# Antibody mutations at the interface with the head to tail adaptor

Target, the head to tail adaptor: MANNKSISDELMKKARGFLRITIENDEVINTEITTLIKACRQDLIRNGITSTKAESEEDSLIETAILLYLKAEFGLDNKNYEKYRNSYETLRTELSLTSDYVNEVVKNVE

Starting antibody Fv, numbered sequentially along each chain: VH: QVQLLESGAVLARPGTSVKISCKASGFTITDRIMHWVKQRPGQGLEWIGGNDLKKGIIMYDPKFQGRVTITADTSTSTVFMELSSLRSEDTAVYYCARQELGRFDYWGQGTLVTVSS VL: DIQMTQSPSSLSASVGDRVTITCKASQDIVFSLSWYQQKPEKAPKSLIYYAYTLSDGVPSRFSGSGSGTDYTLTISSLQPEDFATYYCLQFDSTLLTFGGGTKVEIK

A model of the two together, with the target as the first chain:
């Protein structure tokens, strides 16, 4: 049963690099990263950001939000949690007040 | 269109006060943090303070040690900065700016304050 | 209070050169850094925010990089309109701090 994967190899490499993880083939580590990226996207959507933006791999603010979320939530006993979580929540709140991130363009159907 | 329009240039004597206005249009100022920035002739940018109008919190750089008062009039969409006990090093251009997503995305045109002895 | 050390204070370059400008914070500022361009007698213009994101209308030859305490602005191929003074700003603290500025001059 396929349970992945809209997350690109490029984003996974950025995530591992930011977390200072050099091993590319560790299935447990990669599963934690993909699970957290999906959780971040859902959290953004829950806070009013459109699914188009939250699922984007081209929007640099969304990428920054994902990296902050990962830095906060990855691993156990994360001493970076409070600083990175607060930064993530600040960015999430600002995005939810930005029209490009909360409005979808609706095409007319003929 | 977002616009920040500052009041005109001021020639002031040492020891007096100046109050600069910044009229905002194209957005609701109570949804933003509005900042003031100083730039002395030929020198860099220096943050003075900010007014988080949504939270009602005002922050000042300690270097201005109670000489600056930042206020707002929401009915006219105008923010103000008053600088008292003027001295020669207060000769500068003063900018207002709007914060969005951690950047100052719109700036006033700047107000030149000249303090002459 | 977060200190920002920007370097170099000035540089001379030719059109087409790759230019790098750095800002170092006294503590981790968590990508909370923006870059500005200022031309003589004009207000500053936002270039980059959250360390990497280009402001609208900013050419792709501008890019940001870095994390933690160390951040860099890069201009990949300098153009005539890029001769200006550049500033970083940290917004991690409620007390904001500009870098000292970097004047980019024509060689």
């Amino acid at each position: 049963m396929a349970n992945n994967k809209s997350i690109s190899d490029e984003l996974m490499k950025k995530a591992r690099g930011f977390l200072r993880i050099t091993i590319e083939n560790d299935e447990v580590i990669n599963t934690e990263i993909t699970t957290l990226i999906k959780a971040c996207r859902q959290d953004l959507i829950r806070n009013g950001i459109t699914s188009t933006k939250a699922e984007s791999e081209e929007d640099s603010l969304i990428e920054t939000a994902i990296l902050l979320y990962l830095k906060a939530e990855f691993g156990l006993d994360n001493k970076n949690y409070e600083k990175y979580r607060n930064s993530y929540e600040t960015l999430r709140t600002e995005l939810s007040l930005t029209s490009d991130y909360v409005n979808e363009v609706v095409k007319n159907v003929e | 269109q977002v616009q920040l329009l500052e009041s005109g240039a001021v020639l002031a004597r040492p020891g007096t006060s100046v109050k600069i206005s910044c009229k905002a249009s194209g957005f609701t100022i109570t949804d933003r943090i509005m900042h003031w920035v100083k730039q002395r002739p030929g020198q860099g940018l220096e943050w003075i303070g900010g007014n988080d109008l949504k939270k009602g919190i005002i922050m000042y750089d300690p270097k201005f040690q109670g000489r600056v008062t930042i206020t707002a009039d929401t009915s006219t969409s105008t923010v103000f900065m008053e600088l008292s006990s003027l001295r020669s090093e207060d000769t500068a251009v003063y900018y207002c700016a709007r914060q969005e997503l951690g950047r100052f995305d719109y700036w006033g045109q700047g107000t030149l304050v000249t303090v002459s002895s | 209070d977060i200190q920002m050390t920007q370097s170099p204070s000035s540089l001379s370059a030719s059109v087409g050169d790759r230019v790098t400008i750095t800002c170092k914070a006294s503590q981790d500022i968590v990508f909370s850094l923006s870059w500005y361009q200022q031309k003589p007698e004009k207000a500053p213009k936002s270039l980059i925010y959250y360390a990497y994101t280009l402001s609208d209308g900013v050419p792709s030859r501008f890019s940001g990089s870095g994390s933690g305490t160390d951040y860099t602005l890069t201009i990949s191929s300098l153009q005539p309109e890029d001769f200006a003074t550049y500033y970083c700003l940290q917004f991690d603290s409620t007390l904001l701090t500009f870098g000292g500025g970097t004047k980019v001059e024509i060689k």

All structures and effects reported here came from computational prediction rather than measurement.

## The VL loops and CDR-H3

In trial 1, VH G102K with VL D28E/Y52F was a predicted loss for binding against the starting design, which served as the baseline. VL E28 kept the hydrogen bonds to target K83 and Y84, but VH K102 found no stable partner, and neighbouring VH L101 lost its packing against target L61 and L95. That lost hydrophobic contact may have outweighed small additions elsewhere.

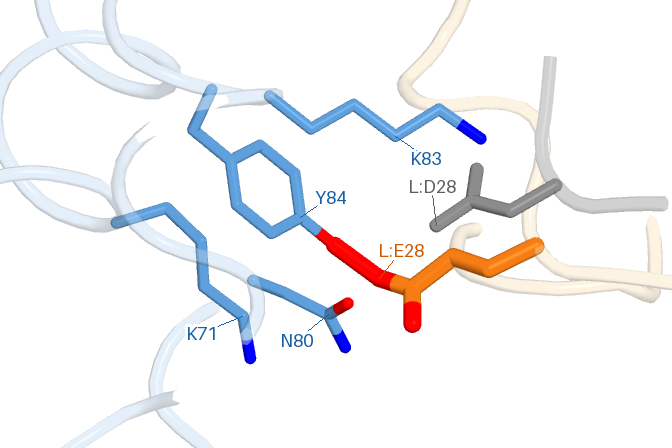
VL D28E beside target K83 and Y84, with the old side chain in gray, the new one in orange and target residues in blue. Dashes in these pictures mark polar contacts in a single prediction; the text goes by what most predictions agree on, which may be fewer bonds.

The predicted binding outcome for VL Y49V/T53S in trial 2, relative to the baseline, was a large loss. Framework residue VL Y49 had rested against target L61, which the shorter valine scarcely reached. Because VL S53 still hydrogen-bonded to target S60 and added a bond to T64, removal of the ring was the likelier cause.

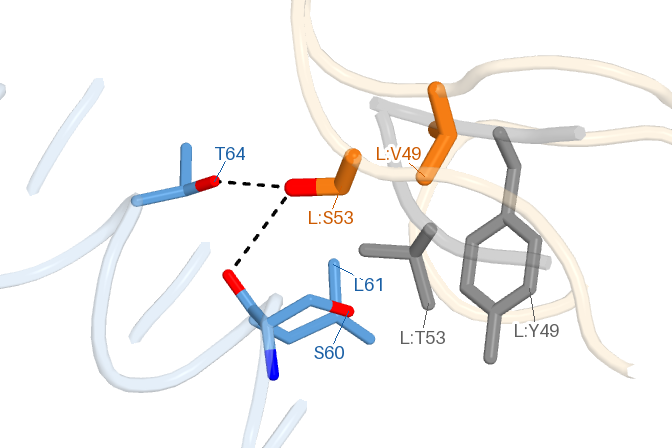
VL Y49V/T53S beside target S60, L61 and T64.

In trial 3, the outcome of VH L101Y/G102H with VL Y52S was no real change in predicted binding. VH Y101 retained the leucine's contacts with target L61, E94 and L95, reached L91 and hydrogen-bonded to T98, while the other new residues only grazed the target. The added contacts brought no evident benefit, and the baseline stood.

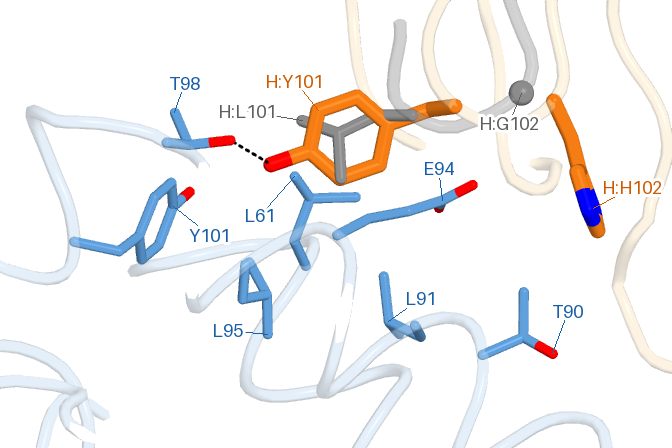
VH L101Y/G102H near target L61, L91, E94, L95 and T98.

Trial 4, VH L101N with VL S32N/Y50I, amounted to a large downgrade to predicted binding. The antibody could no longer be placed reliably on the target. VH L101 and VL Y50 had together covered target L61, L91 and L95, a greasy patch that probably suited a polar asparagine and a shorter isoleucine poorly.

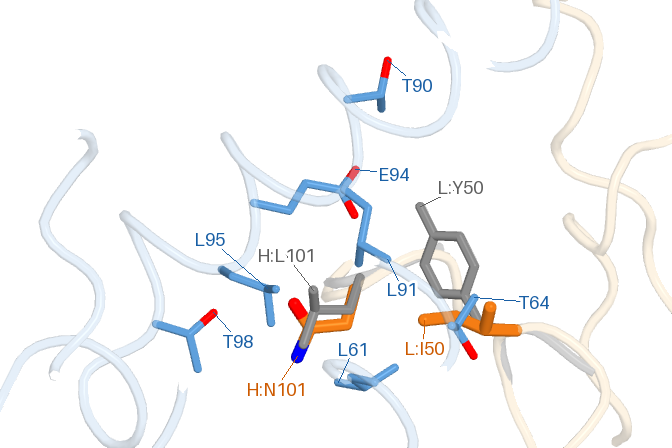
VH L101N and VL Y50I, laid onto the baseline pose, near target L61, L91, E94 and L95.

For VL F31I in trial 5, the prediction was, in short, likely no change in binding. Isoleucine preserved the phenylalanine's packing against target F18 and L68 and also met T64, suggesting that this site needed hydrophobic bulk more than an aromatic ring. The mutation was not carried forward.

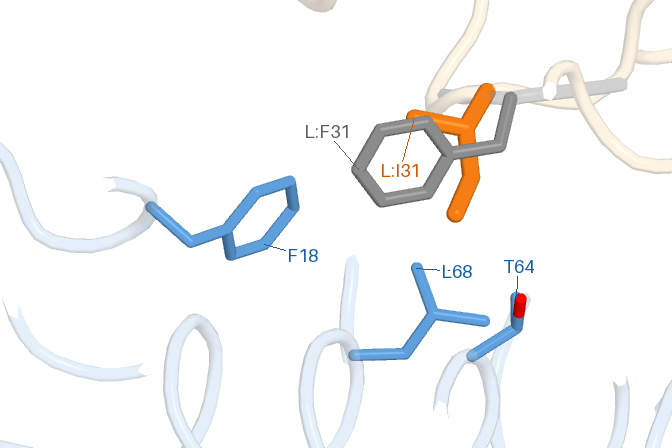
VL F31I beside target F18, T64 and L68.

In trial 6, VL D28H was a large predicted loss for binding. Histidine kept the backbone hydrogen bond to target K83 but lost the packing against that lysine and the hydrogen bond to target Y84. A compact carboxylate, able to accept a bond from tyrosine beside a positive charge, appeared to fit this site much better.

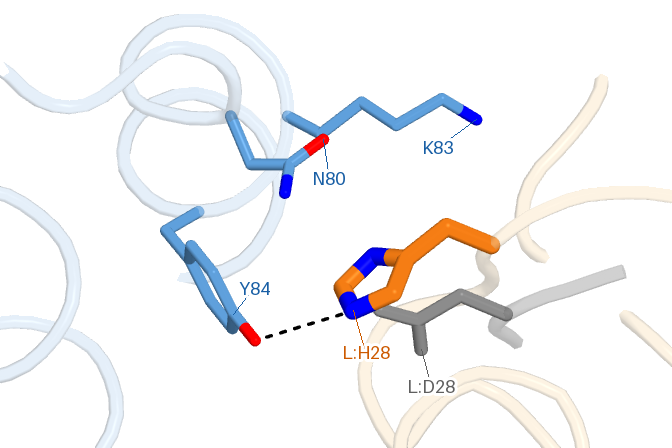
VL D28H beside target N80, K83 and Y84.

Against the baseline, the computed binding outcome for VH L101H/G102D with VL D28S in trial 7 was a large loss. No dependable pose emerged, so the new contacts were unknown. Plausible causes included removal of the VL D28 carboxylate, a more polar residue facing target L61 and L95, and a new negative charge near target E94.

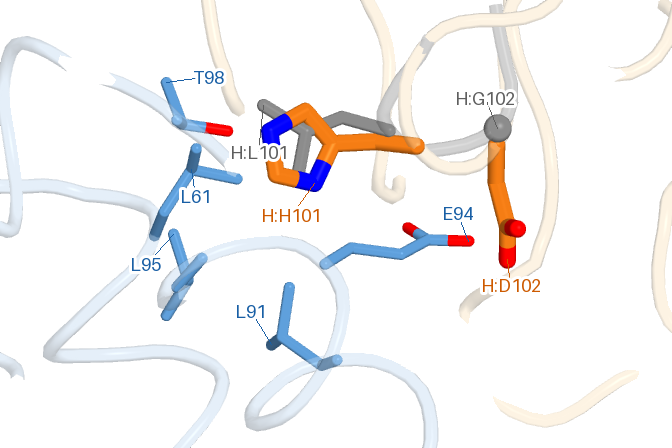
VH L101H/G102D, laid onto the baseline pose, near target L61, E94 and L95.

The outcome of VH E100F with VL F91L in trial 8 was a gain in predicted binding to the target, and both mutations entered the baseline. VH E100 had only brushed target T98, whereas phenylalanine lay against E94 and L97, although VH L101 lost contact with target L95. Replacing an acid near target E94 with a nonpolar ring probably helped. VL residue 91 made no lasting target contact in either form, but its contribution was not tested separately.

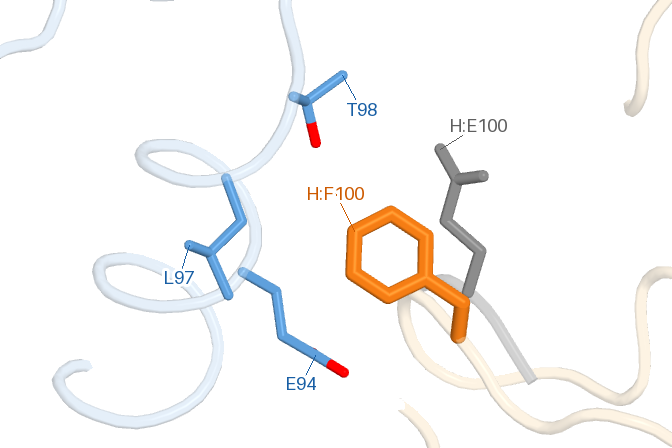
VH E100F beside target E94, L97 and T98.

Trial 9, VH L101F with VL D28S, represented a large downgrade to expected binding. In the baseline, VH L101 had packed against target L61 and E94 and made a backbone hydrogen bond to E94; the variant had no reliable pose. Since a ring at VH 101 had been tolerated in trial 3, suspicion fell mainly on the loss of VL D28.

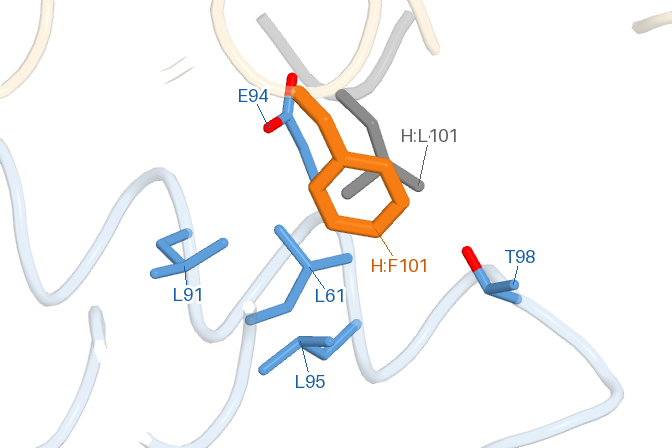
VH L101F near target L61, L91, E94 and L95.

## CDR-H1 and the VL rim

In brief, VH T28S/I33P with VL Y52K in trial 10 gave likely better binding in the prediction, and all three mutations were carried forward. VL Y52 had only skimmed target T64, whereas lysine packed against S60 and formed a salt bridge with E63. This charge pair was the most visible explanation, though indirect effects of the VH mutations, neither in steady contact with the target, remained possible.

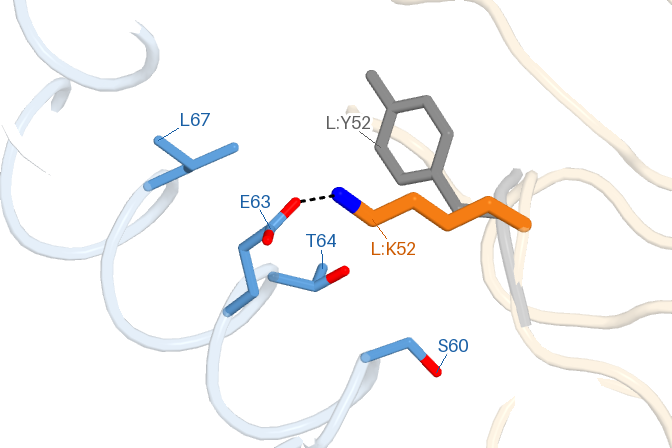
VL Y52K beside target S60, E63 and T64.

In trial 11, VL V30A was a predicted gain for binding and joined the baseline. Alanine packed against target K83 and Y84 as valine had, and VL Y50 gained contact with target T64. The smaller side chain may have let the VL loops settle more comfortably, although the local contacts did not explain the gain.

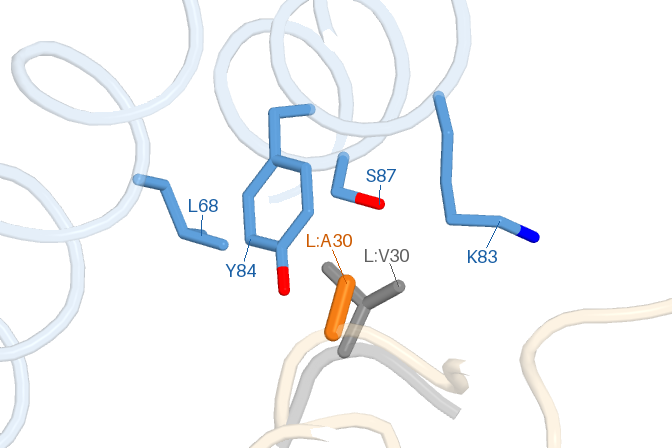
VL V30A beside target K83, Y84 and S87.

The modelled binding outcome for VH R32K in trial 12 was a wash, and the baseline kept its arginine. That residue had made only glancing contact with target L97, and lysine made none that persisted. Exchanging one positive side chain for another at the margin apparently mattered little.

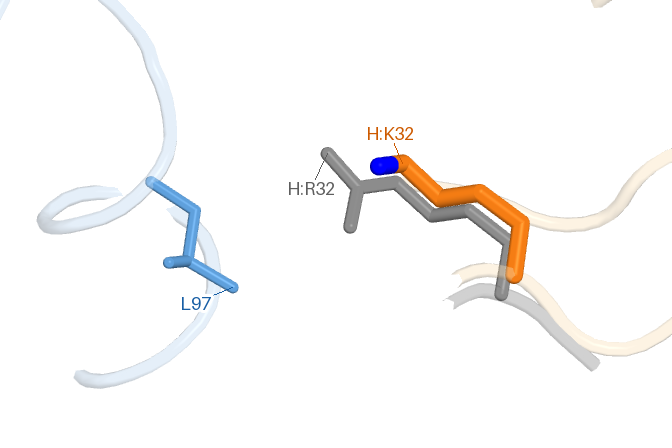
VH R32K near target L97.

## The aromatic contacts and their polar neighbours

The outcome of VL F31T/Y49R/Y50G in trial 13 was a large loss of predicted binding. VL F31 had covered target F18, T64, L67 and L68. Both tyrosines had met target L61, with VL Y50 also reaching target T64 and L91 and hydrogen-bonding to E94. Stripping out these rings probably removed too much nonpolar surface, and the variant's position on the target became uncertain.

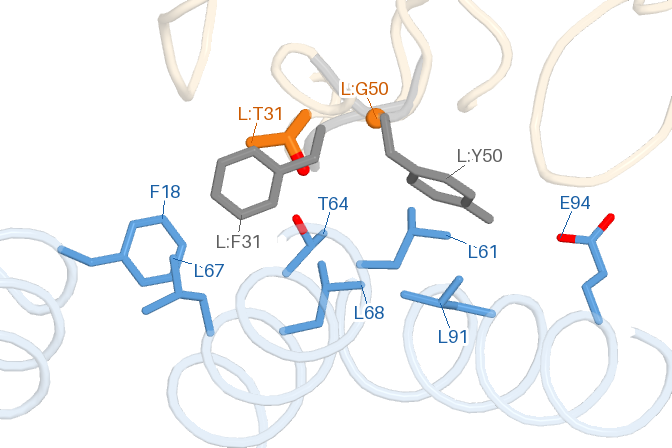
VL F31T/Y50G, laid onto the baseline pose, near target F18, L61, L68 and L91.

Trial 14, VH F100H with VL A30P/D92F, was a steep downgrade to computed binding. VH H100 hydrogen-bonded to target T98 but no longer covered L97. VL F92 replaced the salt bridge to target K83 with packing, VL P30 met target F18 instead of K83, and VL D28 lost its backbone hydrogen bond to that lysine. The weakened network around target K83 offered a likely explanation.

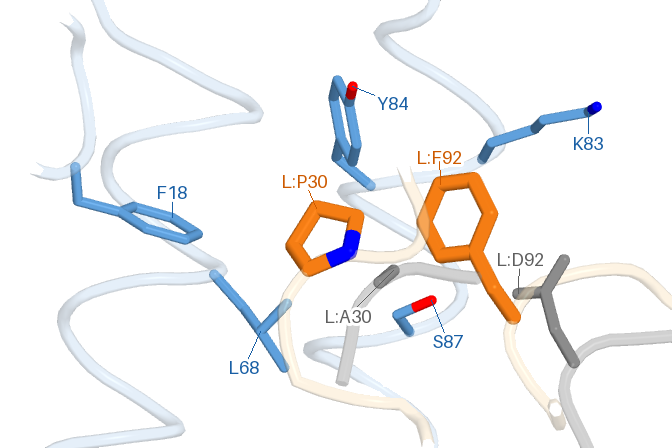
VL A30P/D92F near target F18, K83, Y84 and S87.

For VH F100R with VL F31V/T53E in trial 15, the prediction came down to likely worse binding. VH R100 gave up the packing against target E94 and L97, and VL V31 held target F18 and L68 but not T64 or L67. VL E53 still hydrogen-bonded to target S60, yet VH L101 and VL Y50 both lost target L61. Thinner hydrophobic coverage at several sites probably accounted for the result.

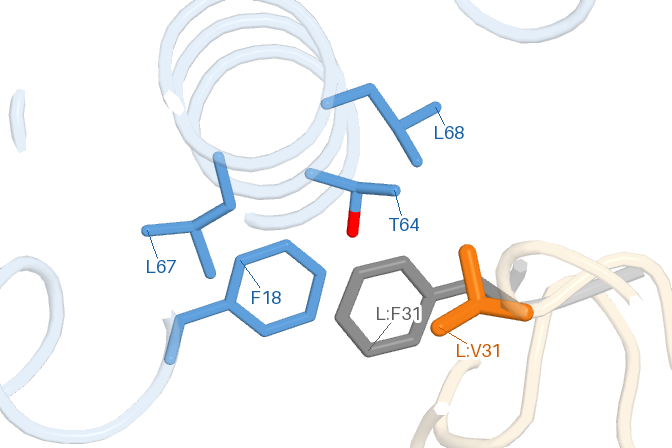
VL F31V beside target F18, T64, L67 and L68.

In trial 16, VH L101R with VL D92Q was a large loss for modelled binding. VL Q92 hydrogen-bonded to target S87 but, being neutral, could not keep the salt bridge to K83. VH R101 added a bond to target T98, while adjacent VH F100 came away from target E94 and L97. The new hydrogen bonds apparently failed to make up for the charge pair and ring contacts.

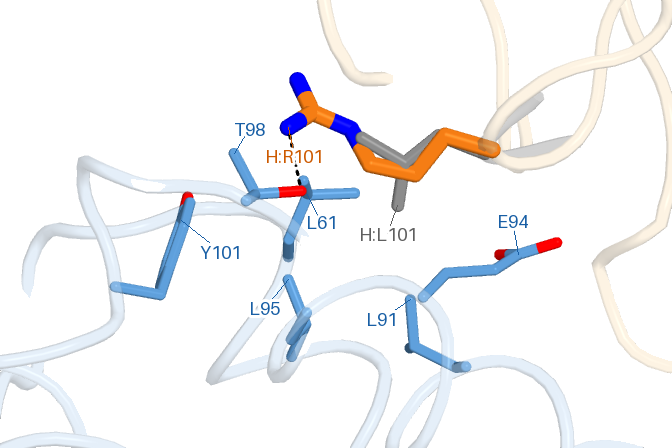
VH L101R near target L61, E94 and T98.

Compared with the baseline, the predicted binding outcome for VH R32W/F100K with VL Y50L in trial 17 was a large loss. VH W32 took over the contacts with target E94 and L97 that VH K100 relinquished. VL L50, however, kept only target L61, losing T64, L91 and the hydrogen bond to E94, and VH L101 slipped off target L61. Leucine probably lacked the reach and hydroxyl needed at VL 50, though its effect was not isolated.

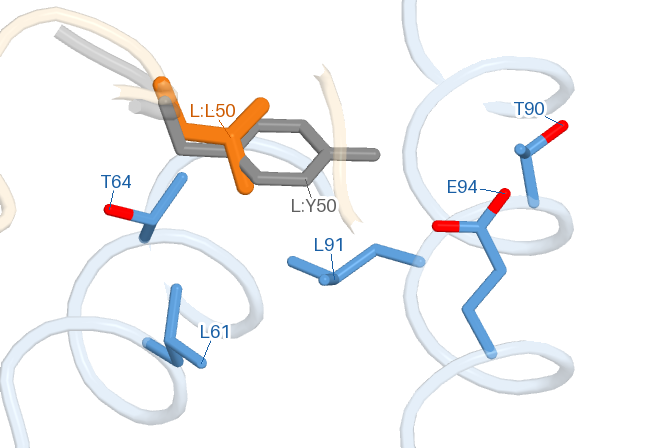
VL Y50L near target L61, T64, L91 and E94.

In trial 18, the outcome of VH I58T/F100E with VL T53V was a loss of predicted binding. Restoring glutamate at VH 100 removed the packing against target E94 and L97. VL V53 still lay against target S60 and L61 but had no hydroxyl to bond with S60. Either change could have contributed, while VH residue 58 had no steady target contact before or after.

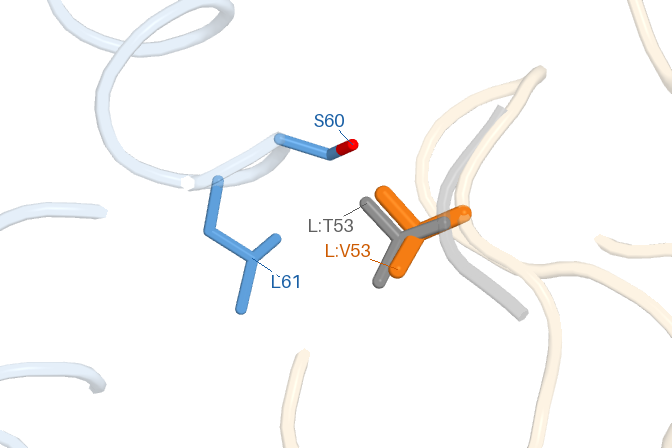
VL T53V beside target S60 and L61.

## The interface as a whole

The best design was the baseline reached in trial 11, carrying VH T28S/I33P/E100F and VL V30A/Y52K/F91L. Its predicted binding was far better than that of the starting design, and its interface was modelled with confidence.

Its sequence was: VH: QVQLLESGAVLARPGTSVKISCKASGFSITDRPMHWVKQRPGQGLEWIGGNDLKKGIIMYDPKFQGRVTITADTSTSTVFMELSSLRSEDTAVYYCARQFLGRFDYWGQGTLVTVSS VL: DIQMTQSPSSLSASVGDRVTITCKASQDIAFSLSWYQQKPEKAPKSLIYYAKTLSDGVPSRFSGSGSGTDYTLTISSLQPEDFATYYCLQLDSTLLTFGGGTKVEIK

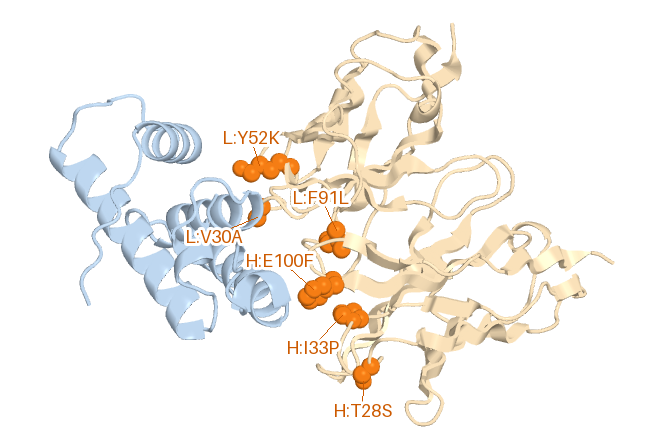
The whole final complex, with the target in pale blue, the antibody in pale orange and side chains that differ from the start as orange spheres.

The predictions favored a binder that covered the hydrophobic faces of the target's helices and paired with the charges beside them. Around target K83 and Y84, this meant aspartate at VL 28 and a small alanine at VL 30, both supported by single mutations, along with the salt-bridging VL D92. The patch at target F18 and L68 called for a bulky hydrophobic residue at VL 31, where phenylalanine and isoleucine served about equally.

The other preferences were inferred from combined mutations. Around target L61 and L91, the predictions favored tyrosines at VL 49 and 50 and leucine at VH 101, where tyrosine was tolerated in one combination. They also favored phenylalanine at VH 100 against target E94 and L97, lysine at VL 52 opposite target E63, and threonine at VL 53 beside target S60.

The changes to avoid, by the same predictions, were replacing either VL aspartate, removing the rings at VL 49 and 50, and putting charged or strongly polar residues at VH 100 and 101. Extra hydrogen bonds to target S87 or T98 did not rescue designs that had given up the central packing and charge pairs.